# Fitting a small binder to a methyltransferase surface

How can one small protein complement a surface that mixes hydrophobic side chains, backbone polar groups and charges of both signs? That is the problem at this site on 2-heptaprenyl-1,4-naphthoquinone methyltransferase, which is formed mostly from strands and loops. All structures and binding outcomes here are computed predictions, with no laboratory measurement behind them.

Target sequence: MRNNSISPVKRSKAEARSNYNRLSRWYDGLAASEAKYRRMGVAALAVQPGESVLEIGFGTGGCLPDLAWQVGTAGFVCGIDLSDGMAAVARERLSAANLTDRVALTLGDAAYTPFGEGCFDAIFTSFTLELFDTPDITRVLGECQRILRPAGRLAVVALVKAAQPNLAERVYEWFHAKMPVAVDCRPILAQSALRETGFEIDRVISTKMWGLPVEVIVGRT

Starting binder, 67 residues: MKKKYEQKVLFKRKYFDPLTGKYYISAFVKYRPINKPTPPKYKLLIIGEVDEDYDVNDYDDDDVIIE

Each round mutates the parent, meaning the best design so far, and compares the result with it. Mutations are always in the binder.

## Round 1: R13N

Does R13N increase, decrease or leave unchanged the predicted binding? It increases it, and N13 is carried forward.

In the binder's first strand, R13 hydrogen-bonds to the backbone of target T113 and F115 but lies close to target R146, another positive charge. Asparagine keeps the F115 bond and packs against target P114, F115 and G116. Relief of charge repulsion is a likely reason for the gain.

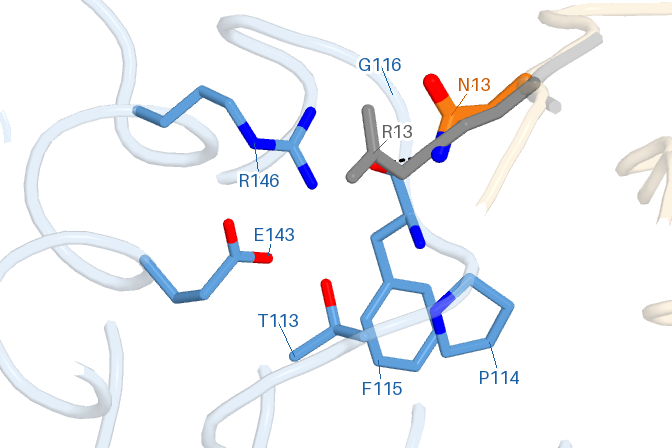
R13N near target T113, P114, F115, G116 and R146, with the old side chain gray, the new one orange and target residues blue. The close-ups each come from a single predicted structure, whose polar contacts are dashed; the text goes by what most predictions agree on, which may be fewer bonds.

## Round 2: F28L

Is the F28L variant expected to be affinity-enhancing, affinity-reducing or neutral? About neutral, so the parent stays.

Position 28, in the second strand, rests on target F76 and C78 with either side chain. This hydrophobic patch apparently does not need an aromatic partner.

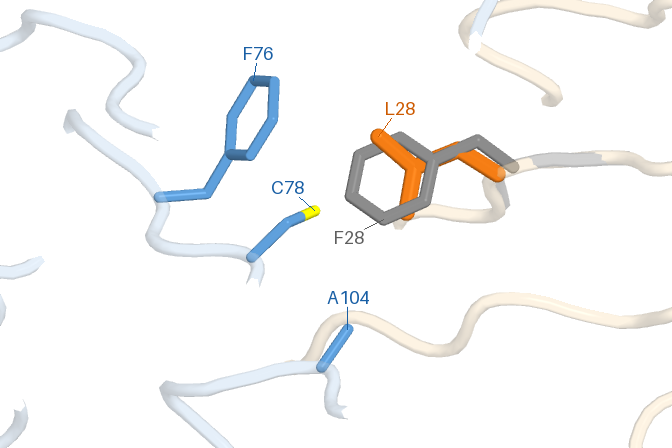
F28L beside target F76, C78 and A104.

## Round 3: F28L, K41M and L44I

What would you expect F28L, K41M and L44I together to do to binding? They probably strengthen it, and all three enter the parent.

L28 keeps the same target partners. In the third strand, M41 gives up lysine's salt bridge to target D101 but still packs there. I44 retains target T106 and F115, loses P114 and reaches C78 and A104, perhaps fitting the hydrophobic surface better. F28L alone is neutral, which points toward the other mutations, but neither can be credited individually.

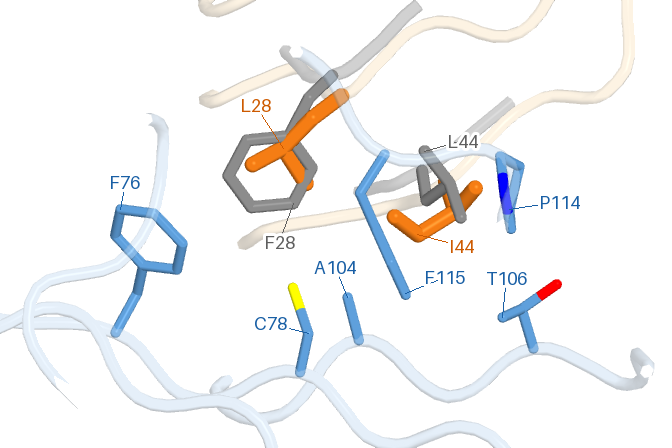
L44I and F28L with target F76, C78, A104, T106, P114 and F115.

## Round 4: Y15Q

Does Y15Q bring stronger predicted binding than the parent's? No, it weakens, and Y15 stays.

This first-strand tyrosine lies against target T113 and P114. Glutamine keeps those contacts and adds a hydrogen bond to the backbone of target Y112, while binder F11 loses target F115 and touches G118. The new bond may not make up for the broad packing face of the ring.

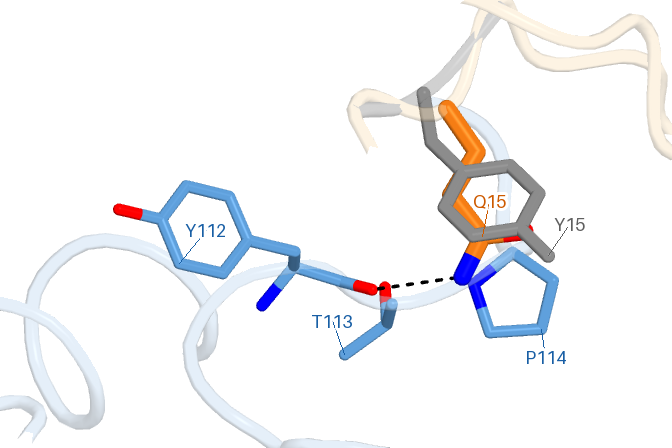
Y15Q next to target Y112, T113 and P114.

## Round 5: M41I

In which direction does M41I shift the predicted affinity? Downward, so methionine remains.

Both side chains pack against target D101, and the contacts do not explain the drop. A flexible, unbranched chain may settle here more easily than one branched next to the backbone.

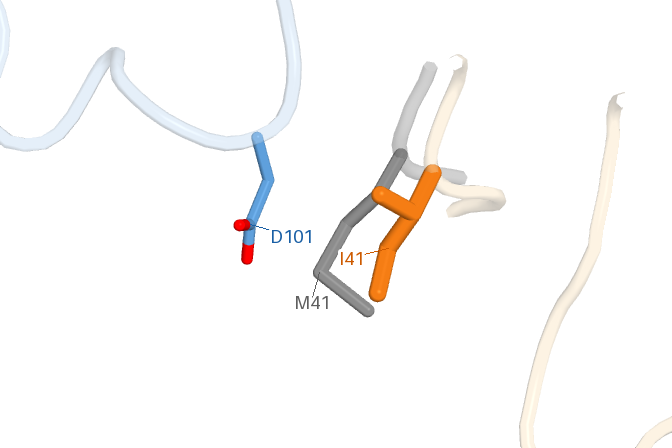
M41I alongside target D101.

## Round 6: L28N

For modelled binding, is L28N an upgrade or a downgrade? A large downgrade, and L28 is kept.

Leucine covers target F76 and C78, whereas the asparagine variant cannot be placed reliably on the target. Since phenylalanine and leucine both serve, the likely problem is a polar amide facing a nonpolar patch.

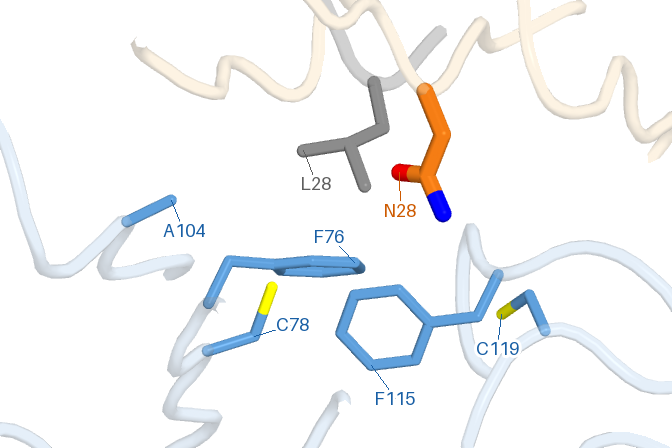
L28N with target F76, C78, A104, F115 and C119.

## Round 7: F16Y

Is computed binding increased, decreased or unchanged by F16Y? Essentially unchanged, and the parent keeps F16.

Either ring packs from the first strand against target Y112. The added hydroxyl finds no hydrogen-bond partner on the target and appears simply to be tolerated.

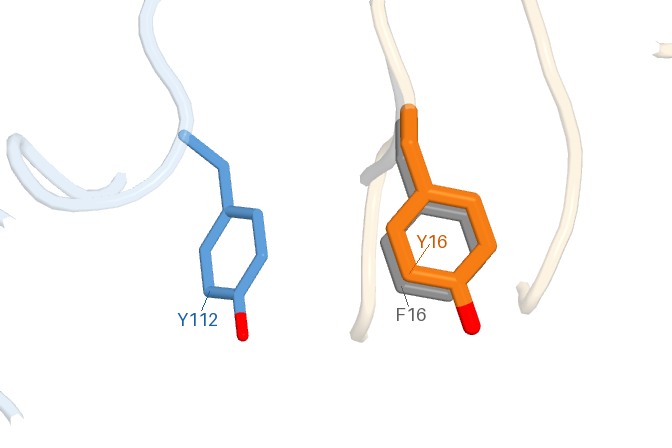
F16Y against target Y112.

## Round 8: L19M

Would you class L19M as enhancing, reducing or neutral for predicted affinity? Roughly neutral, so it is not adopted.

L19 sits in a binder loop and only grazes target L82, and methionine makes no consistent target contact. So peripheral a position probably has little to gain or lose from this swap.

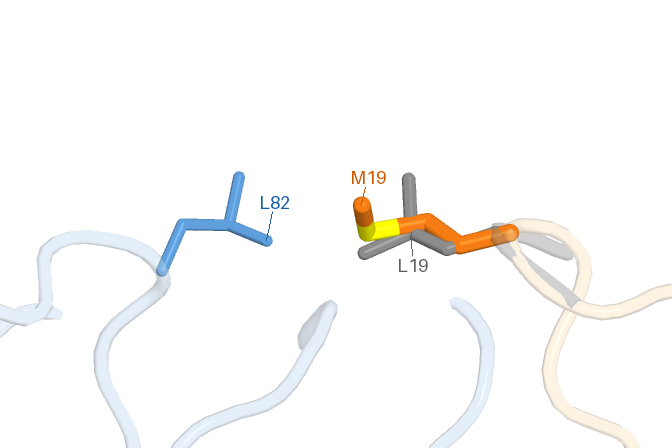
L19M near target L82.

## Round 9: Y42N

What, if anything, should Y42N do to the strength of binding? The prediction is that it weakens it greatly, and Y42 stays.

In the third strand, Y42 packs on target F76 while its backbone hydrogen-bonds to the backbone of target D101. With asparagine, no dependable binding arrangement emerges. Asparagine has the same backbone groups, so the loss probably comes from removing the ring, which may also hold the strand in position.

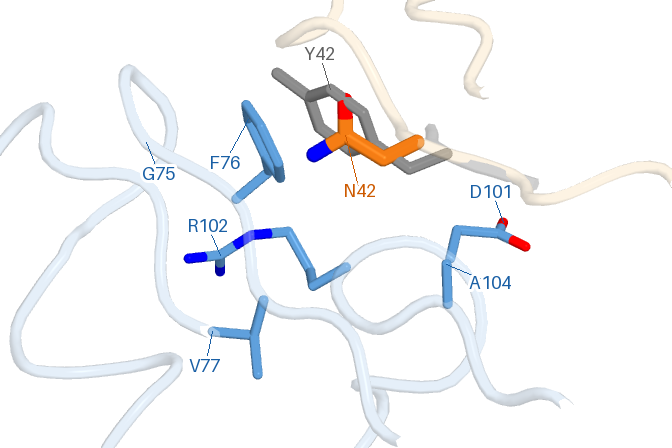
Y42N among target G75, F76, D101, R102 and A104.

## Round 10: P18V

Is P18V expected to bind more strongly than the parent? No, much more weakly, so proline is retained.

Valine still touches target Y112 from this loop position, but binder F16 loses its own contact with Y112. A new hydrogen bond from binder N13 to the backbone of target P114 does not compensate. Proline's rigid ring may shape the loop so that F16 can reach its partner.

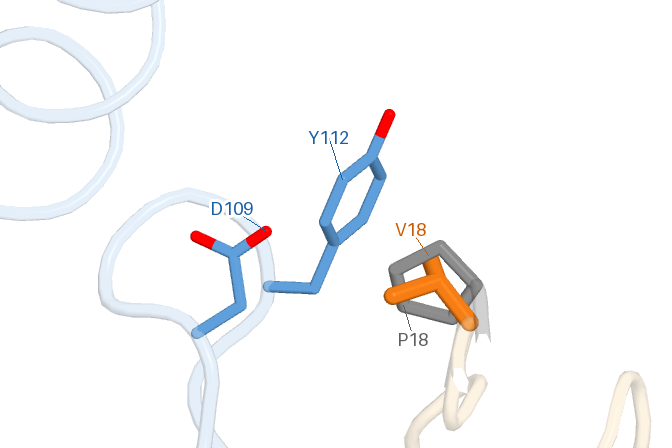
P18V beside target D109 and Y112.

## Round 11: N13R

Which way does N13R move the expected affinity? Down, and N13 remains.

Arginine hydrogen-bonds to the backbone of target T113 and F115, but again brings positive charge close to target R146. This reversal agrees with round 1, now in a different parent, and supports the inference that repulsion outweighs the additional bonding.

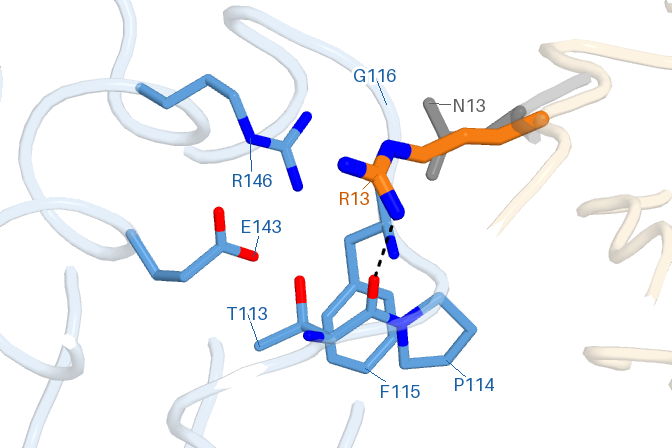
N13R with target T113, P114, F115, G116 and R146.

## Round 12: P18W, S26W and I44M

Do P18W, S26W and I44M together make an upgrade or a downgrade in predicted binding? A severe downgrade, and none is kept.

In the parent, P18 touches target Y112, second-strand S26 hydrogen-bonds to the backbone of target P114, and I44 covers target C78, A104, T106 and F115. The variant's position on the target is too uncertain for its contacts to be read. Crowding by tryptophan or loss of the proline could be responsible, but the effects cannot be separated.

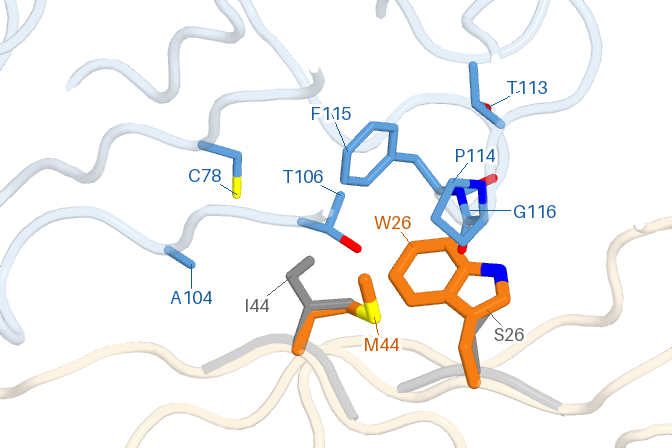
I44M and S26W, overlaid on the parent's pose, near target C78, A104, T106, P114 and F115.

## Round 13: F11S

Does modelled binding rise, fall or hold steady with F11S? It rises, and S11 joins the parent.

F11, in the first strand, packs on target F115, G116 and C119. Serine keeps C119 and hydrogen-bonds to the backbone of G116. Elsewhere, binder N13 gains a bond to the backbone of target T113, binder Y15 reaches target Y112, and binder I44 meets target P114. The smaller side chain may let the binder settle closer along this loop.

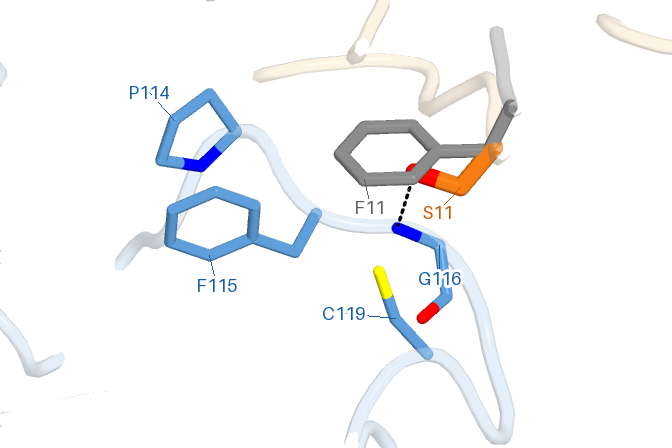
F11S next to target P114, F115, G116 and C119.

## Round 14: K12Q, P18N and S26T

Is the combination of K12Q, P18N and S26T predicted to enhance affinity, reduce it or be neutral? It reduces it, and the parent stands.

Position 12, in the first strand, only brushes target G116 either way. T26 preserves serine's packing and hydrogen bond with target P114, while N18 keeps target Y112 and adds a hydrogen bond to target D109. The contacts alone do not explain the decline. Round 10 makes the lost proline a suspect, though this round does not isolate it.

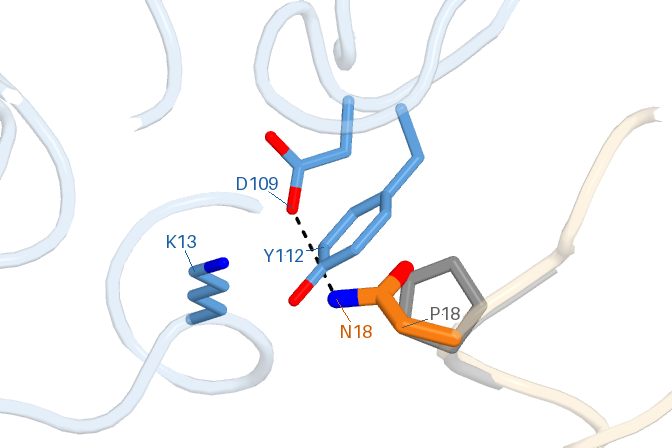
P18N with target K13, D109 and Y112.

## Round 15: N13D

What would you expect N13D to do to binding? It probably weakens it, so asparagine stays.

Aspartate forms a salt bridge with target R146 but loses the hydrogen bonds to the backbone of target T113 and F115. Both it and binder I44 also lose contact with target P114. Asparagine's amide can donate hydrogen bonds and a carboxylate cannot, which may matter more here than charge attraction.

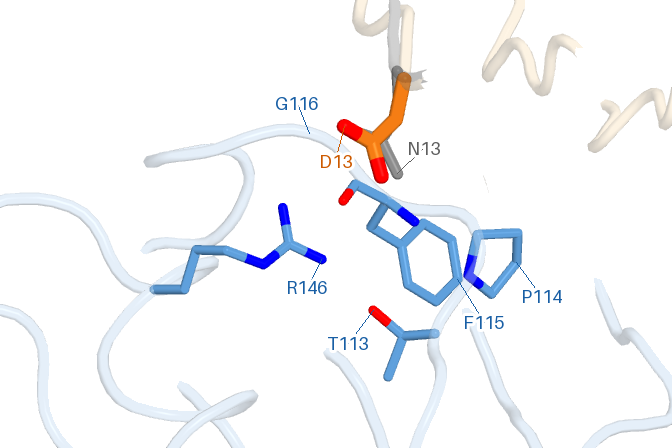
N13D near target T113, P114, F115, G116 and R146.

## What this target wants from a binder

The best design comes from round 13 and carries F11S, R13N, F28L, K41M and L44I. Its predicted binding is far better than the starting binder's, and its interface is modelled with confidence.

Final binder: MKKKYEQKVLSKNKYFDPLTGKYYISALVKYRPINKPTPPMYKILIIGEVDEDYDVNDYDDDDVIIE

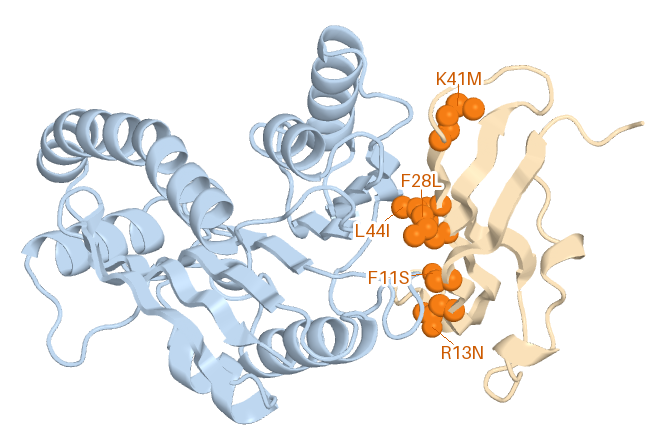
The final complex, with the target pale blue, the binder pale orange and side chains that differ from the start as orange spheres.

Along the target loop from T113 to G116, the predictions favor small, uncharged side chains that hydrogen-bond to backbone: binder S11 and N13. S26 makes a similar bond but is never tested alone.

Over target F76, C78 and A104, they favor hydrophobic cover from binder L28 (or phenylalanine), aromatic Y42 and I44, the last adopted only in combination. Beside target D101, methionine does better than isoleucine at binder position 41. Around target Y112, they favor tyrosine at binder position 15, either phenylalanine or tyrosine at 16, and proline at 18.

The predictions argue against arginine or aspartate at 13, bulky phenylalanine at 11, polar amides at 15, 28 or 42, and replacing P18. An added hydrogen bond or salt bridge is no guarantee of a gain, particularly when it displaces packing or backbone bonds already in place.